# Computed effects of side-chain replacements in an antibody Fv against HslV

The target is HslV, the ATP-dependent protease subunit.

Target sequence: MTTIVSVRRDGHVVIGGDGQVTLGNTVMKGNAKKVRRLYNNKVIAGFAGGTADAFTLFELFERKLEMHQGHLTKAAVELAKDWRTDRMLRKLEALLAVADETASLIITGNGDVVQPEDDLIAIGSGGPYAQSAARALLENTELGARDIVEKSLSIAGDICIYTNRFQTIEELTY

Starting binder, an antibody Fv with heavy chain (H:) and light chain (L:), each numbered sequentially as shown: VH: QVQLVQSGAELKKPGASVKLSCKASGYYFTINRISWVKQATGQGLEWIGEISPFYGKAYYNEKFKGRATLTADKSTSTAYMELRSLRSEDSAVYFCARQLTTRYLAIWGTGTTVTVSS VL: DIQMTQSPSSLSASVGDRVTITCKASDHIFRRLAWYQQKPGQAPRLLISGASVLATGVPSRFSGSGTGKDYTLTISSLQPEDFATYYCQQKLKRIVTFGGGTKVEIK

A model of the two together, with the target as the first chain:
């Protein structure tokens, strides 16, 4: 169970995630790092799903970035194609959030790549709470993208029983 | 290269309908929303609405709600705008445009001229 | 809906002049503003996104500024190819609105 949120504002793009890993009704880990930097720190990514699946998908995506000279959208589409057609990967109930200075994308195991409305990504069990908070802050404040992500994760942690207070946050400035 | 190629000019009588097309190439069609913008001769820009090809959901300017219908066909990478019950004030150039991550219309189609006259 | 009031509606200026065009939103739009250039017979071209970020290939004589409700497009040294109509555009939420346009005539 996971909360991942990403905000883009004023030359900053930020992805943040909580640290909670849950098996059934039991918290198994409180400090999981669900957000990473990829491709020589030019790409940031977050994962909602099982932790073993995260490692595999991050590694595959980084290879796609390398193959496509860091072209985010091309790499994302190629990963989505492999994800859809590979019998082992198709079983994954996961979403991948990725961003660089040009785009913010959600990659699905159904072969689709989506640019979310408002440059706002919110995925995982606590996603709706983080999305609501981030949307309100974007529309009503001058806060920077990092502050919005931090506050949105904090609010999601207060509401969602599957979201804790540990935060991993990565940011690109462009 | 990213392109939005629009259908050719239309001459219509009042009361008729028109369906304009906007064919996308050079990018993955479902990734971005498509907006439609009206510009009557000598006038400014007026947003008609937008559609997400991925979700198939459209949102409209209230002025056009009920008369305009936006659709998208993933298999042909084509967005459509239908405008019903045409009037002379519907005579305009109609643009489609690709909305990017910054909520801005970075790639515009060539425009389709619609002329409504008796 | 958020209305965009653009001024002036037209202006005449000489090559080399500094030109300033303003846009006022009826409510705060938190820098969710773009500027477009449109030459006769052409589709609009994106100049500035996010109130101040130049689009690819746009000359550096164009700049944008502003926050809250008040936004400005500046052309620091007007060139002959800058004869055009300029539009601001907001998209804070789902509904898009444009300013009325500013026609820049070169004398």
């Amino acid at each position: 169970m996971t909360t991942i949120v990403s905000v883009r504002r004023d030359g900053h793009v930020v992805i943040g995630g909580d640290g909670q890993v849950t098996l059934g009704n039991t918290v198994m880990k409180g400090n999981a790092k669900k957000v990473r930097r990829l491709y020589n720190n030019k790409v940031i990514a977050g994962f909602a799903g099982g932790t073993a699946d995260a490692f595999t998908l991050f590694e595959l995506f980084e290879r796609k970035l390398e193959m496509h000279q860091g072209h985010l959208t091309k790499a994302a589409v190629e990963l989505a194609k492999d994800w859809r057609t590979d019998r082992m990967l198709r079983k994954l109930e996961a979403l991948l959030a990725v961003a660089d200075e040009t785009a913010s994308l959600i990659i699905t195991g159904n072969g689709d790549v989506v640019q979310p409305e408002d440059d706002l990504i919110a995925i995982g069990s606590g996603g709706p709470y983080a999305q609501s908070a981030a949307r309100a802050l974007l529309e009503n404040t001058e806060l920077g993208a990092r502050d919005i992500v931090e506050k949105s994760l904090s609010i999601a942690g207060d509401i969602c029983i599957y979201t804790n207070r540990f935060q991993t946050i990565e940011e690109l400035t462009y | 290269q990213v392109q939005l190629v629009q259908s050719g000019a239309e001459l219509k009588k009042p009361g008729a309908s028109v369906k304009l097309s906007c064919k996308a190439s050079g990018y993955y069609f479902t990734i971005n929303r498509i907006s439609w913008v009206k510009q009557a001769t000598g006038q400014g820009l007026e947003w008609i609405g937008e559609i997400s090809p991925f979700y198939g959901k459209a949102y409209y300017n209230e002025k056009f709600k009920g008369r305009a219908t936006l659709t998208a066909d993933k298999s042909t990478s084509t967005a459509y705008m239908e405008l019903r019950s045409l009037r002379s004030e519907d005579s305009a150039v109609y643009f489609c445009a690709r909305q990017l991550t910054t909520r801005y219309l970075a790639i515009w189609g060539t425009g389709t001229t619609v002329t409504v006259s008796s | 809906d958020i209305q965009m009031t653009q001024s002036p509606s037209s202006l005449s200026a000489s090559v080399g002049d500094r030109v300033t065009i303003t846009c006022k939103a009826s409510d705060h739009i938190f820098r969710r503003l773009a500027w477009y250039q449109q030459k006769p017979g052409q589709a609009p071209r994106l100049l500035i996104s996010g109130a101040s970020v130049l689009a690819t290939g746009v000359p550096s004589r164009f700049s944008g500024s502003g926050t809250g409700k008040d936004y400005t497009l500046t052309i620091s040294s007007l060139q002959p190819e800058d004869f055009a109509t300029y539009y601001c555009q907001q998209k804070l939420k789902r509904i898009v609105t444009f300013g009325g346009g500013t026609k820049v005539e070169i004398k």

Structures and outcomes alike are computed: every effect below comes from a prediction model's score for the interface, and none has been tested by experiment.

**Round 1.** The first replacement, L:F30G, is made in CDR-L1 of the starting sequence. It is predicted to be harmful, so the parent sequence stays as it is. In the parent, L:F30 lies against target residues E139, N140, T141 and E142, a patch where a helix runs into a loop. For the glycine variant the model settles on no reliable placement, so no replacement contacts can be described. A likely reason is the loss of the whole aromatic side chain, since glycine has nothing with which to cover that patch.

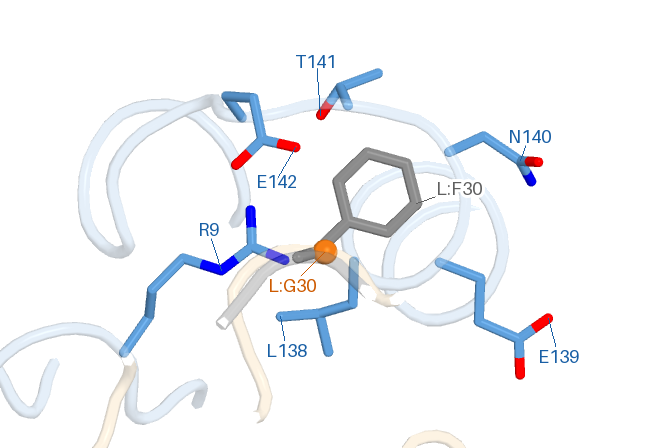
Close-up of L:F30G, with the old side chain in gray, the new one in orange and target residues, including E139, N140, T141 and E142, in blue. These views use one predicted model apiece and draw its polar contacts as dashes; the discussion ignores those that don't recur across predictions.

**Round 2.** Replacement H:Y55F, in CDR-H2, removes a single hydroxyl group from the parent sequence. Predicted affinity decreases, and the parent is again retained. Before the change, H:Y55 makes only marginal contact with target V114, a strand residue. The phenylalanine variant has no dependable modelled pose, so its own contacts stay unknown. The hydroxyl is the only group lost, but the parent shows no hydrogen bond from this residue to the target, and the contacts therefore do not explain the result.

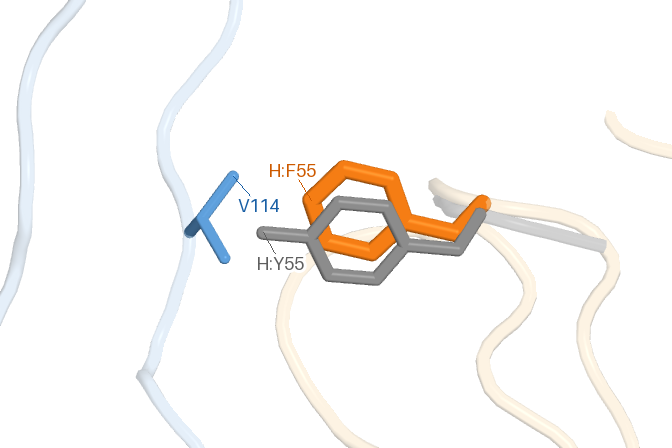
Close-up of H:Y55F, the variant laid onto the earlier design's pose, with target V114 drawn.

**Round 3.** Two replacements are made together: H:Q99F in CDR-H3 and L:V53I in CDR-L2. The pair is predicted to be strongly beneficial, and both changes enter the parent sequence. Neither original residue has a steady contact with the target. Afterwards L:I53 rests against target G11, while H:F99 still has no steady target contact. Elsewhere, H:Y28 gains contact with target K74, H:Y55 now sits firmly against V114, and H:T102 reaches E117; the salt bridge between H:R33 and target E117 is lost. The larger isoleucine may simply reach G11 where valine does not, but this round cannot divide the gain between the two changes.

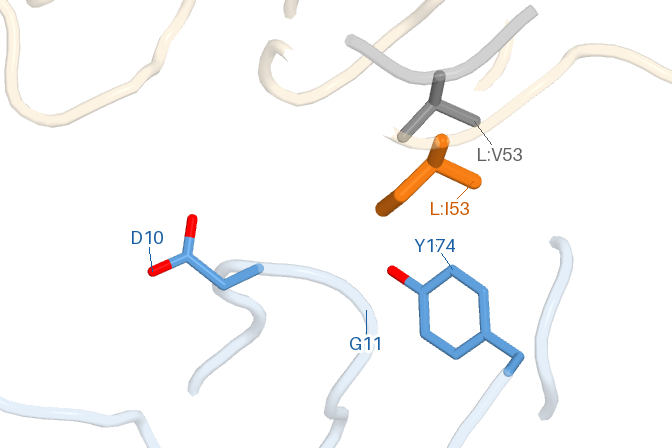
Close-up of L:V53I, with target D10, G11 and Y174 drawn.

**Round 4.** Replacement H:T101S, in CDR-H3, trims one methyl group from the new parent sequence. It is predicted to be neutral, and the parent is kept. H:T101 hydrogen-bonds to target D119 and packs against it. H:S101 has only faint contact with target Q115 and D119, and the neighboring H:T102 loses a hydrogen bond to D119. On contacts alone a penalty might be expected, so they do not account for the unchanged score. Serine does keep the hydroxyl group, which may be part of why the exchange is tolerated.

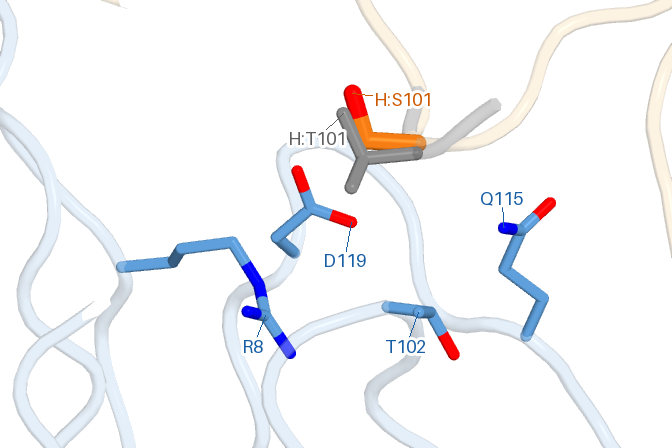
Close-up of H:T101S, with target R8, T102, Q115 and D119 drawn.

**Round 5.** Neighboring CDR-L1 residues are changed together, L:R31D and L:R32K. Computed binding goes down sharply, and the parent sequence is unchanged. In the parent, L:R31 packs on target D10 and forms salt bridges with D10 and E142. L:R32 hydrogen-bonds to the backbone of target L138 and packs on that residue, although it also sits near the like-charged R9. Neither new side chain is placed reliably by the model. The aspartate is the more suspect change, because it would set a negative charge near two acidic target residues, whereas lysine preserves the positive charge at position 32. That remains an inference, as the two were not separated.

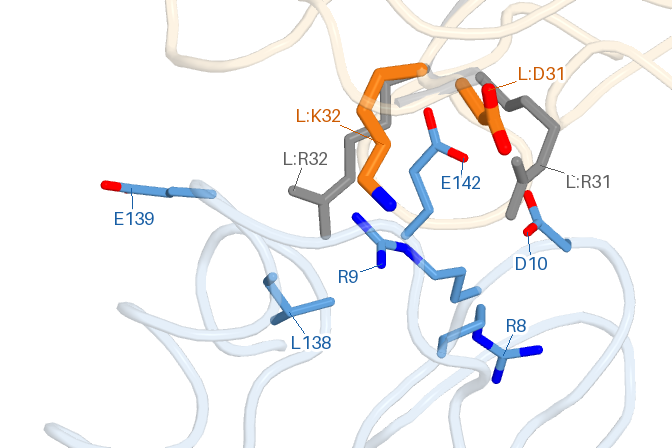
Close-up of L:R31D and L:R32K, with target R8, R9, D10, L138, E139 and E142 drawn.

**Round 6.** The next pair is H:Y28I in CDR-H1 and H:Y55W in CDR-H2. Together they are predicted to be strongly deleterious, and the parent sequence stands. H:Y28 spans target T73, K74 and V77 on a helix; H:I28 keeps only V77. At the other position, tryptophan still packs on target V114, just as tyrosine does. The visible loss is thus at position 28, where the smaller isoleucine covers less of the helix, but the pair does not prove that this change alone is responsible.

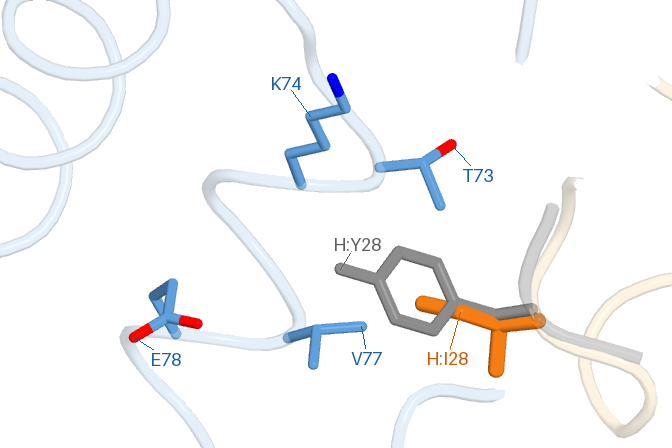
Close-up of H:Y28I, with target T73, K74, V77 and E78 drawn.

**Round 7.** Replacement H:Y28K tests the same CDR-H1 position by itself. It is predicted to be very harmful, and the parent sequence does not change. The tyrosine's contacts with target T73, K74 and V77 have no confirmed successor, because the lysine variant lacks a trustworthy pose. Lysine gives up the aromatic ring and would bring a positive charge toward target K74, a plausible reason for the drop. Here a single change at position 28 carries the whole effect.

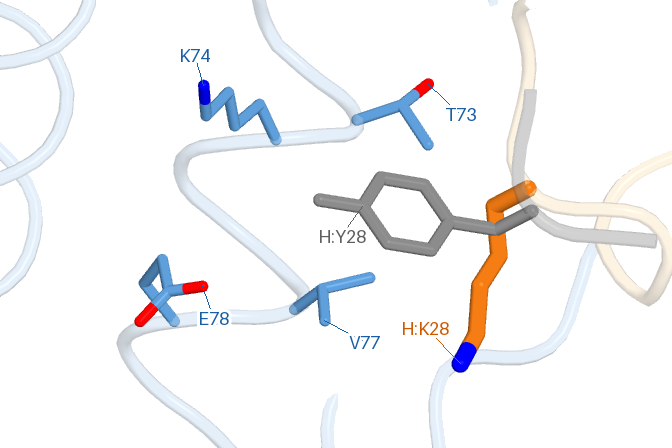
Close-up of H:Y28K, the variant laid onto the earlier design's pose, with target T73, K74, V77 and E78 drawn.

**Round 8.** Replacement L:F30R returns to the CDR-L1 position of round 1, now in the improved parent. Predicted affinity decreases by a large margin, and the parent is retained. L:F30 still covers target E139, N140, T141 and E142. With two glutamates in that patch, arginine might look attractive on charge alone, yet the model finds no settled pose for it. Glycine and arginine have little in common except that both lack the aromatic ring, which suggests that the ring matters more here than added positive charge.

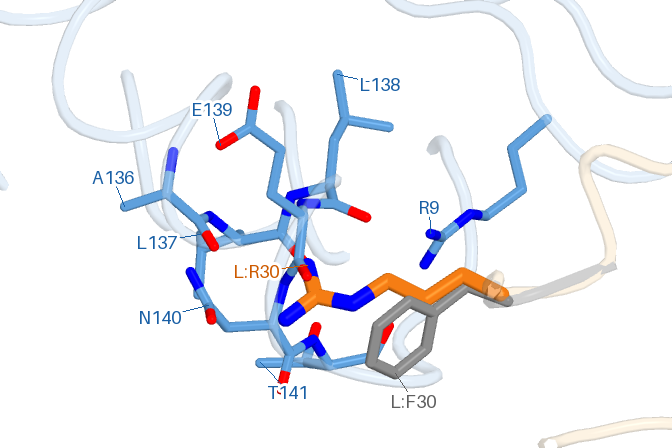
Close-up of L:F30R, the variant laid onto the earlier design's pose, with target residues including R9, L138, E139, N140 and T141 drawn.

**Round 9.** H:Y55H in CDR-H2 is combined with L:R31Y in CDR-L1. The combination is predicted to be strongly deleterious, leaving the parent sequence in place. Before the change, H:Y55 packs on target V114, and L:R31 packs on D10 while bridging D10 and E142. Neither new residue has a modelled position firm enough to interpret. Tyrosine at L:31 cannot replace arginine's positive charge beside these acids, which may contribute, but the share belonging to each replacement is unknown.

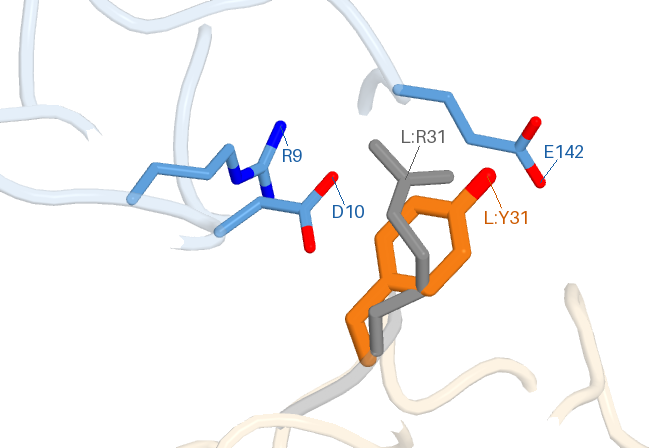
Close-up of L:R31Y, with target R9, D10 and E142 drawn.

**Round 10.** H:Y28N in CDR-H1 is paired with L:R32G in CDR-L1. Computed binding goes down by a large amount, and the parent sequence is kept. The parent tyrosine contacts target T73, K74 and V77, while L:R32 hydrogen-bonds to the backbone of L138, packs on it and lies close to R9. No reliable contacts can be read for either new residue. Asparagine is small and polar, a poor substitute for tyrosine's broad ring, and this fits the isolated loss in round 7. The contribution of L:R32G cannot be judged.

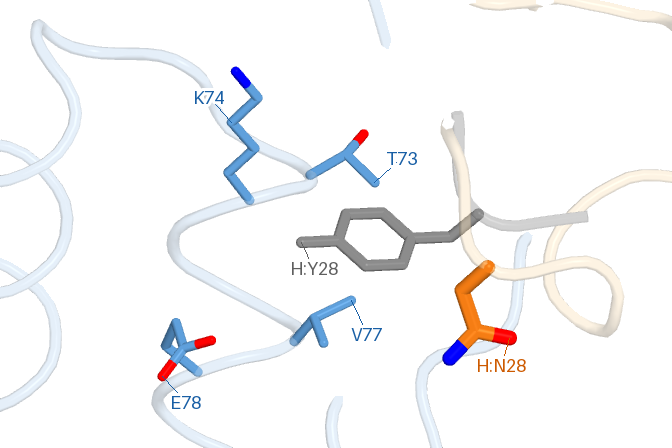
Close-up of H:Y28N, with target T73, K74, V77 and E78 drawn.

**Round 11.** Replacement H:F54L, in CDR-H2, exchanges an aromatic side chain for a smaller aliphatic one. It is predicted to be harmless, with no meaningful gain, so the parent sequence remains. H:F54 packs on target D112 and V114; H:L54 keeps V114 but loses D112, and H:T102 loses a hydrogen bond to D119. Leucine is still hydrophobic and still meets the valine, which may be enough to hold the score level.

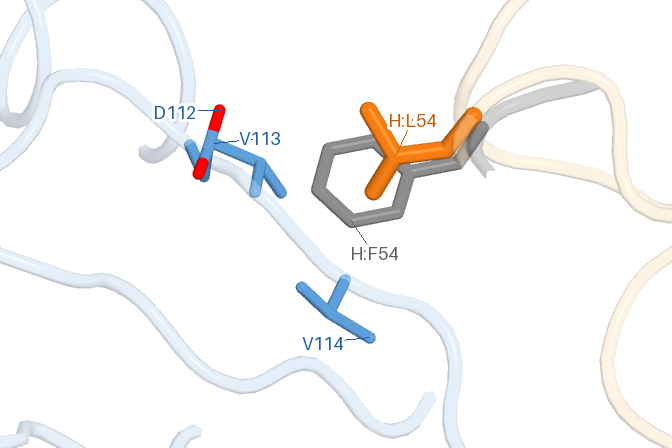
Close-up of H:F54L, with target D112, V113 and V114 drawn.

**Round 12.** H:T101S in CDR-H3 is tried again, this time with L:I53V in CDR-L2, which restores the starting residue at that position. The pair is predicted to be deleterious, and the parent sequence is unchanged. H:S101 keeps the hydrogen bond to target D119 but not the packing, whereas L:V53 loses the contact with G11. Since H:T101S alone is neutral in round 4, the drop points to the loss of isoleucine, whose extra bulk appears useful beside G11. It also suggests that L:V53I supplied at least part of the gain in round 3.

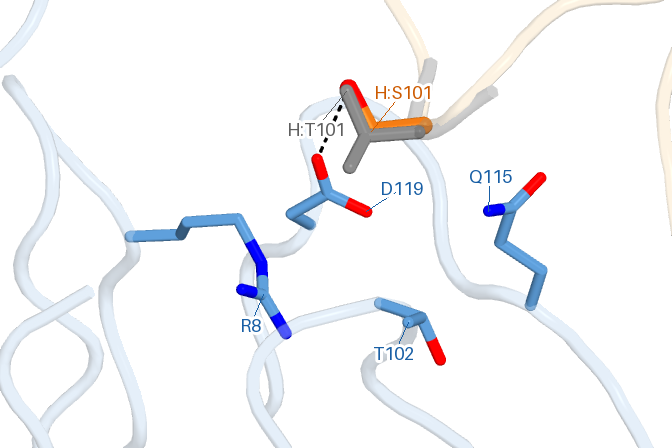
Close-up of H:T101S, with target R8, T102, Q115 and D119 drawn.

**Round 13.** Replacement H:N32Y, in CDR-H1, puts a large aromatic residue in place of a small polar one. It is predicted to be beneficial, and tyrosine joins the parent sequence. H:N32 makes one hydrogen bond, to target Q115. H:Y32 instead hydrogen-bonds to T73 and packs on both T73 and Q115. The larger side chain probably helps by covering more of the target while retaining a polar group.

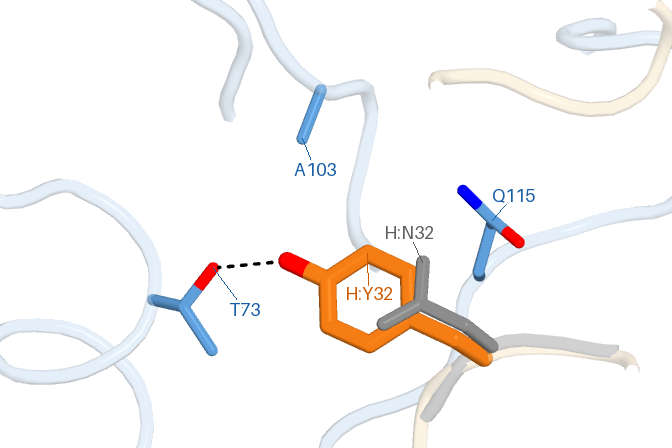
Close-up of H:N32Y, with target T73, A103 and Q115 drawn.

**Round 14.** Replacement H:R103T, in CDR-H3, removes a long, positively charged side chain. Predicted affinity increases, and threonine is carried into the parent sequence. The arginine had packed on target D118, formed a salt bridge with it and hydrogen-bonded to its backbone; H:T103 has no steady target contact. L:R32 also loses its contacts with L138 and its proximity to R9. On paper this is a loss of favorable interactions, and the contacts do not explain the gain.

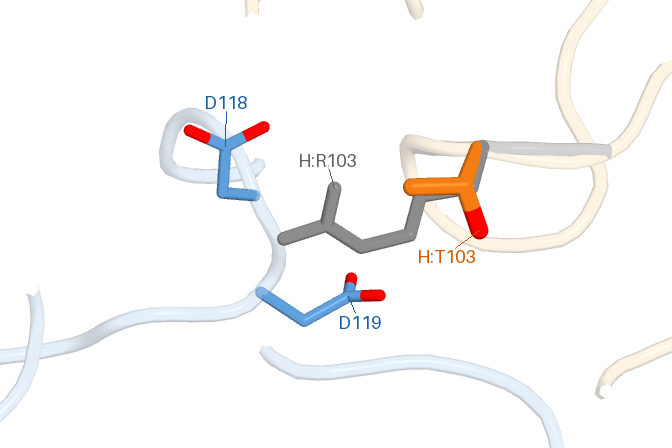
Close-up of H:R103T, with target D118 and D119 drawn.

The best design overall is the parent sequence after round 14. It carries H:N32Y, H:Q99F, H:R103T and L:V53I, and its computed binding is far better than that of the starting sequence.

Final binder: VH: QVQLVQSGAELKKPGASVKLSCKASGYYFTIYRISWVKQATGQGLEWIGEISPFYGKAYYNEKFKGRATLTADKSTSTAYMELRSLRSEDSAVYFCARFLTTTYLAIWGTGTTVTVSS VL: DIQMTQSPSSLSASVGDRVTITCKASDHIFRRLAWYQQKPGQAPRLLISGASILATGVPSRFSGSGTGKDYTLTISSLQPEDFATYYCQQKLKRIVTFGGGTKVEIK

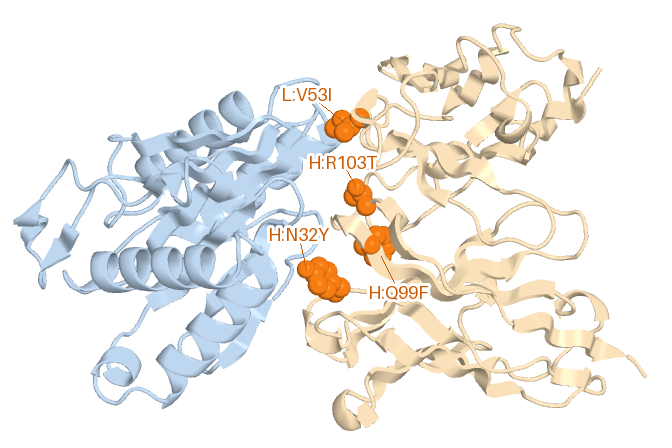
The whole final complex, with the target in pale blue, the binder in pale orange and the side chains that differ from the start as orange spheres.

**What this target wants from a binder.** The predictions favor aromatic side chains against the helical part of the site. H:28 should stay tyrosine, over T73, K74 and V77: lysine alone is costly, and isoleucine and asparagine fail in pairs. H:32 gains from tyrosine beside T73 and Q115. L:30 should stay phenylalanine, over E139 to E142, since both glycine and arginine do worse. Tyrosine is also favored at H:55 near V114; phenylalanine alone is worse, while tryptophan and histidine were seen only in losing pairs.

Near the acidic residues, positive charge looks useful but is not a universal remedy. L:R31 meets D10 and E142, and aspartate or tyrosine there appears only in losing pairs. In the final model L:K91 and L:R94 form salt bridges with D118 and E117, though neither was varied. By contrast, H:103 is predicted to do better as threonine than as arginine. L:32 remains unresolved.

Some positions are forgiving: H:54 accepts phenylalanine or leucine against V114, and H:101 accepts threonine or serine near D119. L:53 favors isoleucine over valine beside G11, while the separate value of H:F99 is unknown. The changes to avoid are those that strip the aromatic ring from H:28 or L:30, or that add a charge there in its place.